The starting design was an 89-residue helical minibinder set against a DUF3221 domain-containing protein from Bacillaceae.

Target sequence, possibly a single domain of the protein: MFMLTGCSFSQGEAIESIKGEIEKVDAEDHSVLVGCSDDMHLKKEDKDNLIQYLCTVNVSEETSVINEKTGERLSFSNLNVGQLVKVMLTRPQEVNKNQETRVMTAKEIIAY

Starting binder: SEEEIDRIADKIMAHIREIAKEKDYNRKLAMLKELVRKVAPGLSEEAVEELAKLIVRFMREPPLVTDQALAQLRLTIKVFLRREAAKQQ

Backbone model:
């Protein structure tokens, strides 16, 4: 009865969305860097030092981009640095301090 | 104001490469504190030191050369400044 302990839930805590500001737009890669620290499960010491983490959000041709206030459909070219966005991910995934886990594809982007 | 925070962050980022060349920790920290005082004169000395130390921490991490690392530093500076501005309420 003791061998089940320490078996990690290998499925860590997956997230389905992030919400943050766009810090960079990469037109060549069709991606945006979005602050995602608030959606990560950071330890208190990491939160206290104010270090921020960015998520690379790939915007595909299937990605729906919507203006929250008007309901208007937008395109990738309407995404700008400084915009607050909510990004719904194509698949739930764990997001942590490892840079590789901070790469995702958007199913939907809501621009506020 | 967010515009002022962006301006301050950009001014700090413009000097990061030059300051990173300094290898002595105490001199590097002093350079950063002087820069922060100059570009953000409304910060207390405690806040100046706290921000300078935060920036030095990024410079010790290898490497501060990628666009993502620089964007991460810039955002960290902005979040710090927003927190300090909120104390003015």
């Amino acid at each position: 009865m003791f061998m089940l302990t320490g078996c990690s839930f290998s499925q860590g805590e997956a997230i389905e969305s992030i919400k943050g500001e766009i810090e960079k737009v990469d037109a060549e890669d069709h991606s945006v860097l979005v602050g995602c620290s608030d959606d990560m499960h950071l330890k208190k010491e990491d939160k206290d030092n104010l270090i921020q983490y960015l998520c690379t959000v790939n915007v595909s041709e299937e990605t729906s981009v919507i203006n929250e206030k008007t309901g208007e459909r937008l395109s990738f070219s309407n995404l700008n640095v400084g915009q607050l966005v909510k990004v719904m991910l194509t698949r739930p995934q764990e997001v942590n301090k490892n840079q590789e886990t901070r790469v995702m594809t958007a199913k939907e982007i809501i621009a506020y | 104001s967010e515009e002022e925070i962006d301006r301050i962050a950009d001014k700090i980022m413009a000097h990061i490469r030059e300051i990173a060349k300094e290898k002595d920790y105490n001199r590097k920290l002093a350079m950063l504190k002087e820069l922060v005082r100059k570009v953000a004169p409304g910060l207390s000395e405690e806040a100046v030191e706290e921000l300078a130390k935060l920036i030095v921490r990024f410079m010790r991490e290898p490497p501060l050369v990628t666009d993502q690392a620089l964007a991460q530093l810039r955002l960290t500076i902005k979040v710090f400044l927003r927190r300090e501005a909120a104390k003015q309420q």

The binder lay against the target mainly through helix 4. Its Q72 and T76 hydrogen-bonded to the backbone of target Q52, while L75 rested against target E23 and Q52. Binder D67, K78 and R82 formed salt bridges with target K24, E23 and E21, respectively. Along a target loop, L50 met binder F80 and R83, and I51 met F58 of binder helix 3.

All structures and outcomes here were computed rather than measured, with each outcome reflecting how a variant's predicted interface was rated.

## Step 1: Positions 67 and 78

D67->M + K78->R was predicted to be tolerated, without displacing the starting design as the current lead. Arginine preserved the salt bridge to target E23, while methionine replaced the ion pair with target K24 by simple packing. Binder L54 gained contact with target I51, but binder R82 lost its bridge to target E21, so gains and losses may have cancelled.

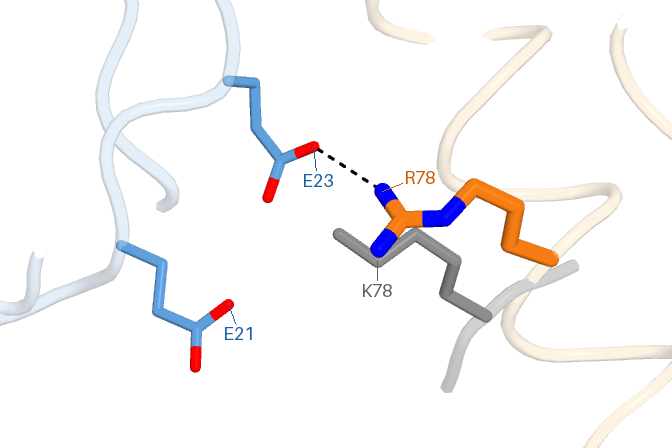
K78->R beside target E21 and E23, with the old side chain in gray, the new one in orange and target residues in blue. Only one of the repeated predictions is pictured each time, with dashes for its possible hydrogen bonds; a bond that most other predictions lack is treated as absent in the text.

## Step 2: Positions 54 and 74

L54->P + R74->D was predicted to be severely damaging. Binder L54 had only grazed target N49 and I51, as R74 had target E23, yet the variant could not be placed reliably. Proline may have disrupted helix 3, and aspartate may have been repelled by target E23.

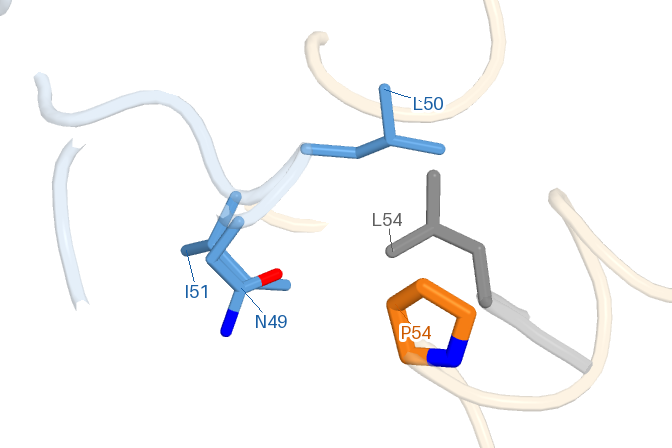
L54->P with target N49, L50 and I51.

## Step 3: Positions 54 and 83

L54->Y + R83->D ranked far worse, and no dependable binding mode emerged. Aspartate lacks the long chain that binder R83 had laid against target L50, and tyrosine may have been too bulky beside the same loop. Either could have been responsible.

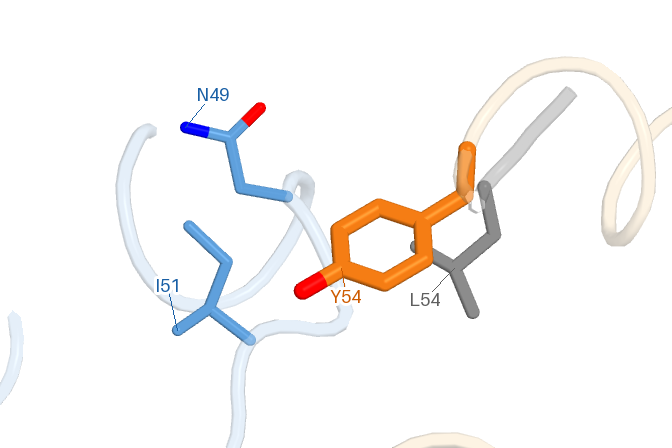
L54->Y near target N49 and I51.

## Step 4: Positions 78 and 80

The predicted effect of K78->E + F80->Y was strongly negative. The binder's placement became uncertain, plausibly because its salt bridge to target E23 gave way to like charges facing each other. Tyrosine also added a polar hydroxyl to the ring that had met hydrophobic target L50.

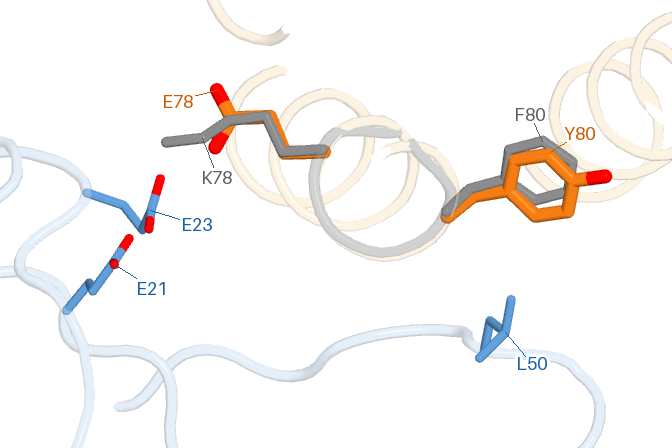
K78->E + F80->Y laid onto the earlier pose, with target E21, E23 and L50.

## Step 5: Positions 75 and 82

L75->E + R82->E was expected to hurt greatly. Binder L75 had covered target E23 and Q52, and R82 had paired with target E21. New carboxylates probably repelled this acidic patch, although there was no trustworthy complex to inspect.

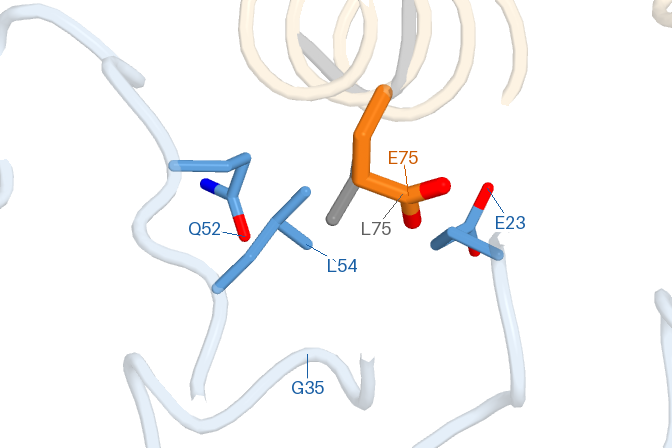
L75->E laid onto the earlier pose, with target E23, G35, Q52 and L54.

## Step 6: Positions 57 and 78

With R57->A + K78->M, the modelled interaction became much weaker, and its geometry was left in doubt. Methionine has roughly the reach of lysine but cannot form a salt bridge with target E23, suggesting that charge mattered. However, alanine also removed the side chain that had brushed target N49.

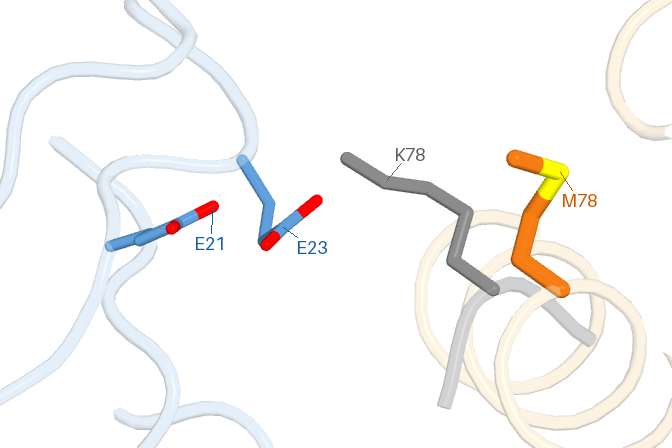
K78->M beside target E21 and E23.

## Step 7: Positions 75 and 78

L75->A + K78->D ranked far worse and gave no reliable arrangement. Alanine offered little surface to replace leucine against target E23 and Q52, while aspartate reversed the charge that had complemented target E23. Both probably contributed.

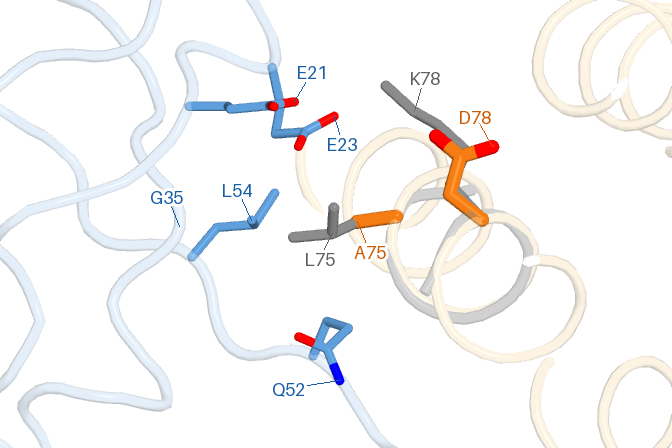
L75->A + K78->D with target E21, E23, G35, Q52 and L54.

## Step 8: Positions 75 and 79

L75->I + V79->I was predicted to be highly damaging. Both original side chains had leaned on target Q52, and the variant had no convincing placement. The contacts do not explain so large a response to conservative changes, though side-chain shape may have mattered.

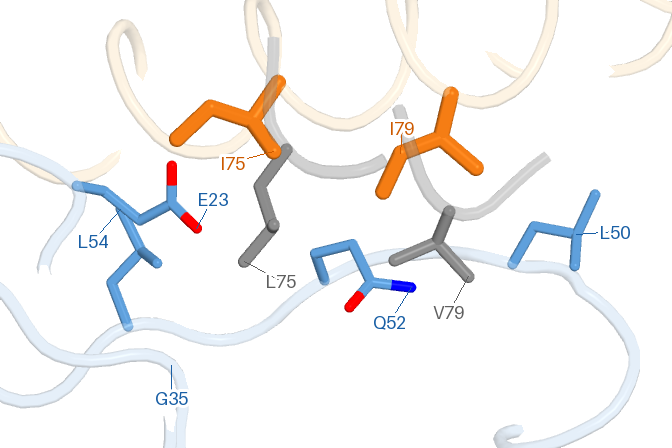
L75->I + V79->I with target E23, G35, L50, Q52 and L54.

## Step 9: Positions 54 and 78

L54->Y + K78->L was expected to hurt badly. Leucine could not maintain the salt bridge to target E23, and tyrosine again added bulk near target N49 and I51. With the complex poorly defined, their effects could not be separated.

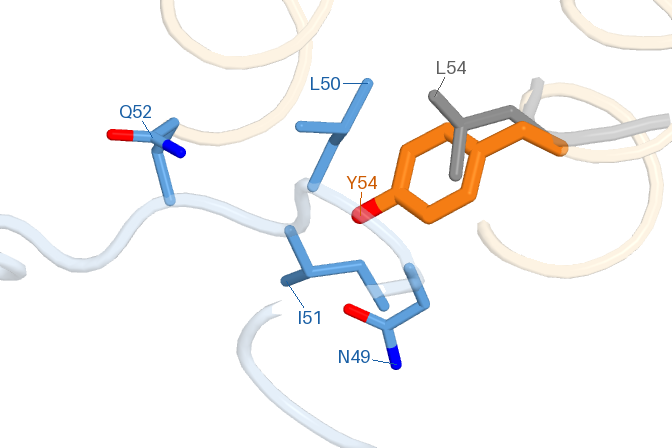
L54->Y laid onto the earlier pose, with target N49, L50, I51 and Q52.

## Step 10: Positions 67 and 71

D67->K + A71->I ranked worse. Isoleucine settled against target K24 and L54, where alanine had only skimmed target L33 and L54. That packing apparently failed to compensate for replacing the salt bridge to target K24 with a glancing encounter between lysines.

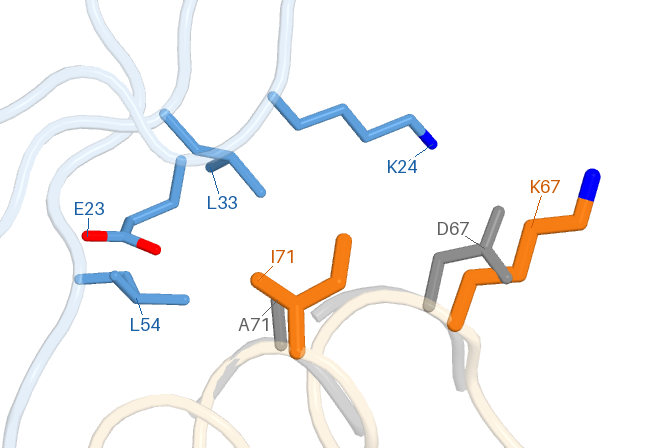
D67->K + A71->I with target E23, K24, L33 and L54.

## Step 11: Positions 61 and 75

E61->Q + L75->F was predicted to be highly advantageous and became the current lead. Phenylalanine kept leucine's contacts with target E23 and Q52 and extended to target G35 and L54. Glycine has no side chain, so it plausibly left room for a broad ring on the target's strands.

Binder Q61 lightly touched target I51, whereas E61 had lacked a steady partner. Binder L54 also closed onto target L50 and I51, and R57 hydrogen-bonded to the backbone of target N49, although D67 lost its bridge to target K24. The ring offers an appealing explanation, but neither change was tested alone.

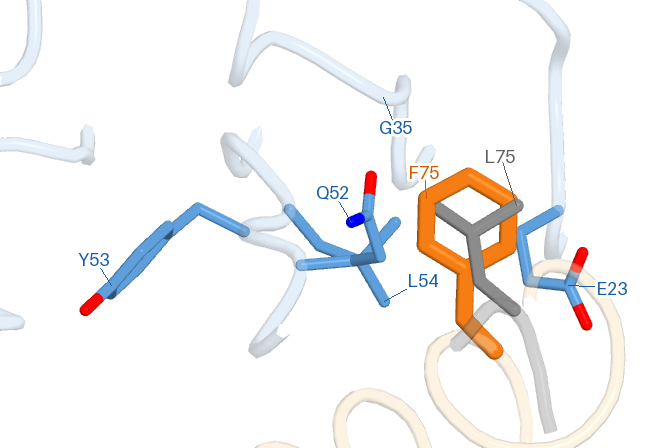
L75->F with target E23, G35, Q52, Y53 and L54.

## Step 12: Positions 61 and 75

Q61->E + F75->R ranked far worse than the current lead. Arginine formed salt bridges with target E21 and E23 but gave up the ring's contacts with target G35 and L54. Glutamate lost the light touch on target I51, and binder L54 and R57 lost loop contacts. The added ion pairs apparently could not make up for these losses.

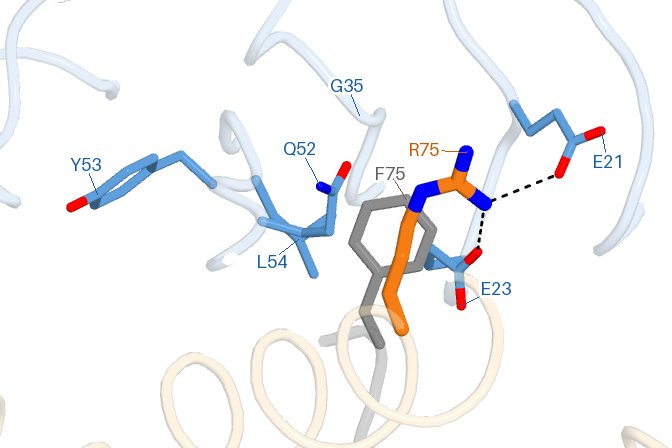
F75->R with target E21, E23, G35, Q52, Y53 and L54.

## Step 13: Positions 50 and 57

The predicted effect of E50->L + R57->Q was strongly negative. Binder R57 had lain along target N49 and bonded to its backbone, whereas the shorter glutamine merely grazed target I51. Binder position 50 lost its faint contact with target L50. Helix 3 probably held the loop less well, and the return of binder D67's salt bridge did not compensate.

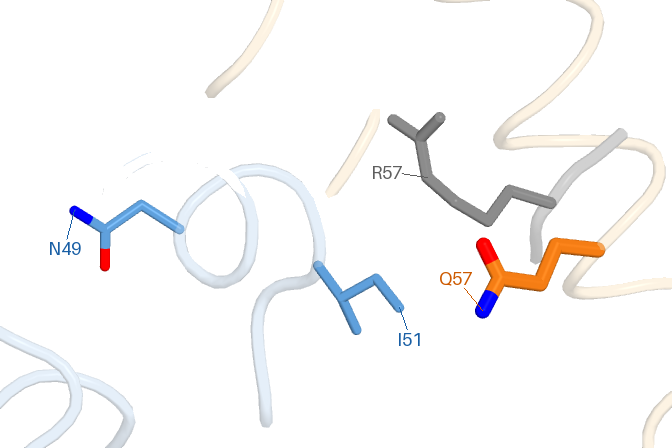
R57->Q near target N49 and I51.

## Step 14: Positions 54 and 61

L54->I + Q61->G made the modelled interaction much weaker. Isoleucine retained contact with target L50, but both changed positions lost touch with target I51. Glycine may also have destabilized the end of helix 3.

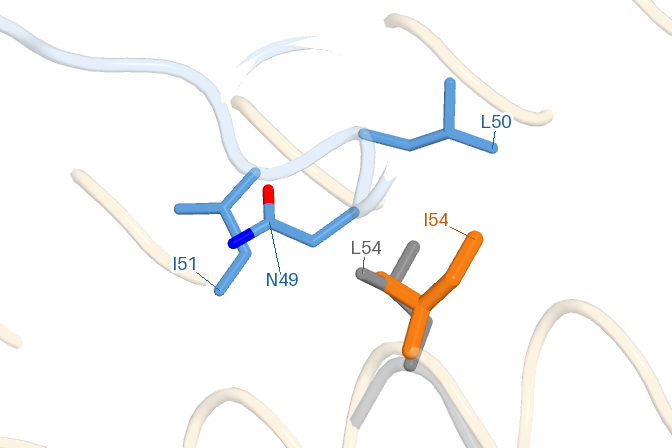
L54->I with target N49, L50 and I51.

## Step 15: Positions 68 and 75

Q68->T + F75->K was predicted to be very damaging. Threonine rested against target L33 but lacked glutamine's hydrogen bonds to target T56 and Q99. Lysine, like arginine before it, paired with target E21 and E23 while abandoning G35 and L54. Binder L54 and R57 again lost loop contacts, this time with Q61 present, suggesting that the ring helped seat helix 3.

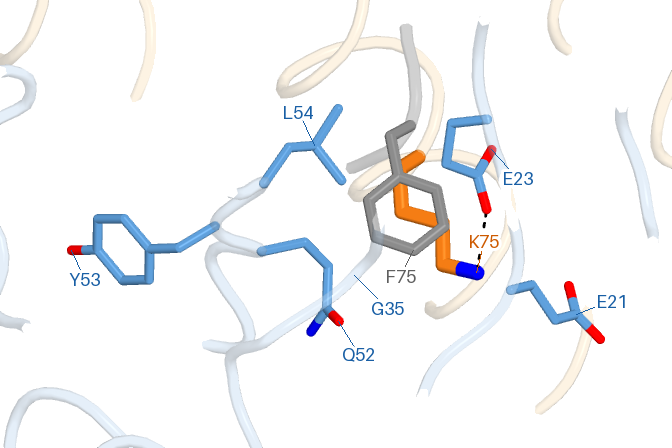
F75->K with target E21, E23, G35, Q52, Y53 and L54.

## Step 16: Positions 71 and 80

A71->V + F80->M ranked far worse, leaving the binder without a credible placement. Binder A71 had only skimmed target L33 and L54, and F80 by now only brushed target L50. Such slight contacts do not account for the result.

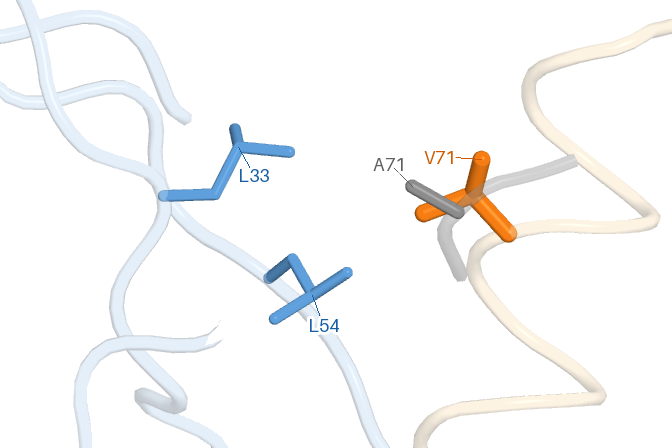
A71->V beside target L33 and L54.

## Step 17: Positions 34 and 62

E34->K + P62->I was expected to help, and both changes joined Q61 and F75 in the current lead. Isoleucine, in the loop before helix 4, made a light contact with target I51 that proline had lacked. Binder position 34, in helix 2, had no steady target contact before or after. The contacts explain little, though altered loop flexibility or a more positive overall charge may have contributed.

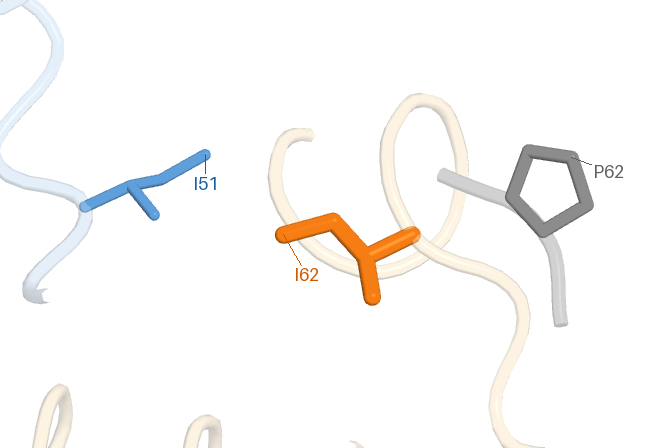
P62->I near target I51, with the old binder laid onto the new pose.

## Step 18: Positions 56 and 60

V56->I + R60->E was predicted to be tolerated, ranking about level with the current lead, and was not carried forward. Neither helix 3 position steadily contacted the target in either form, which probably explains why even a charge reversal mattered little.

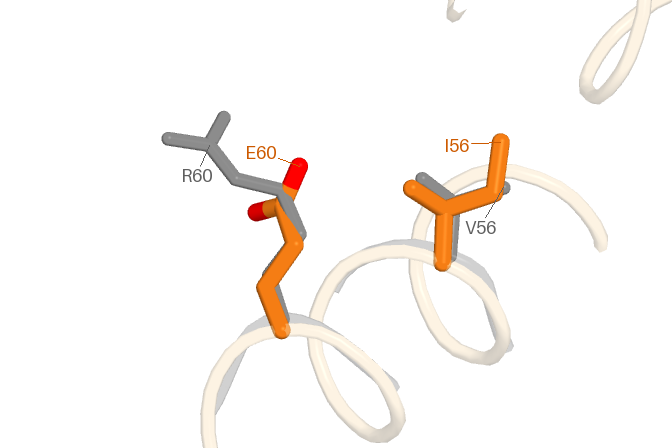
V56->I + R60->E, with no target residue close enough to be drawn.

## Step 19: Positions 61 and 76

With Q61->F + T76->S, the modelled interaction got weaker. Serine kept threonine's packing and hydrogen bond at target Q52. Phenylalanine grazed target I51, where glutamine had grazed both N49 and I51, and binder F80 gained packing against target L50. These small differences give no clear cause for the decline.

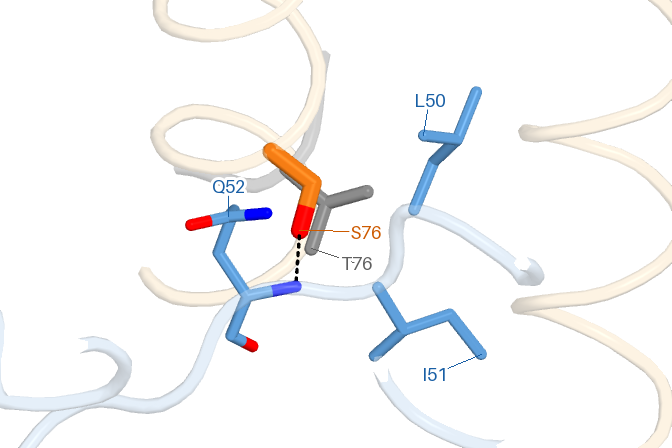
T76->S with target L50, I51 and Q52.

## The final design and its interface

The best design was the one from step 17, which carried E34->K + E61->Q + P62->I + L75->F. It ranked far better than the start, and its interface was predicted with confidence.

Final binder: SEEEIDRIADKIMAHIREIAKEKDYNRKLAMLKKLVRKVAPGLSEEAVEELAKLIVRFMRQIPLVTDQALAQLRFTIKVFLRREAAKQQ

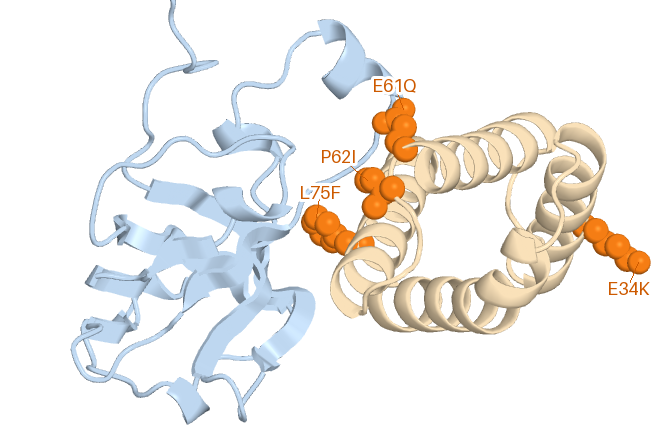
The final complex, with the target in pale blue, the binder in pale orange and the side chains that differ from the start as orange spheres.

The predictions favor a helix 4 that presents phenylalanine at position 75, spanning target E23, G35, Q52 and L54. Around it, they favor polar side chains: binder Q72 and T76 bonding to the backbone of target Q52, with V79 packed alongside, and binder Q68 reaching target T56 and Q99. Binder positions 78 and 82 appear to need positive charge opposite target E21 and E23. On helix 3, the favored arrangement has leucine at 54 and phenylalanine at 58 against target L50 and I51, with arginine at 57 reaching the backbone of target N49.

The predictions disfavor acidic residues facing the target's glutamates, loss of positive charge at binder position 78, small, charged or beta-branched residues at 75, shorter side chains at 57 and 68, and proline or glycine in helix 3. Because every step paired two changes, these preferences for individual positions remain inferences.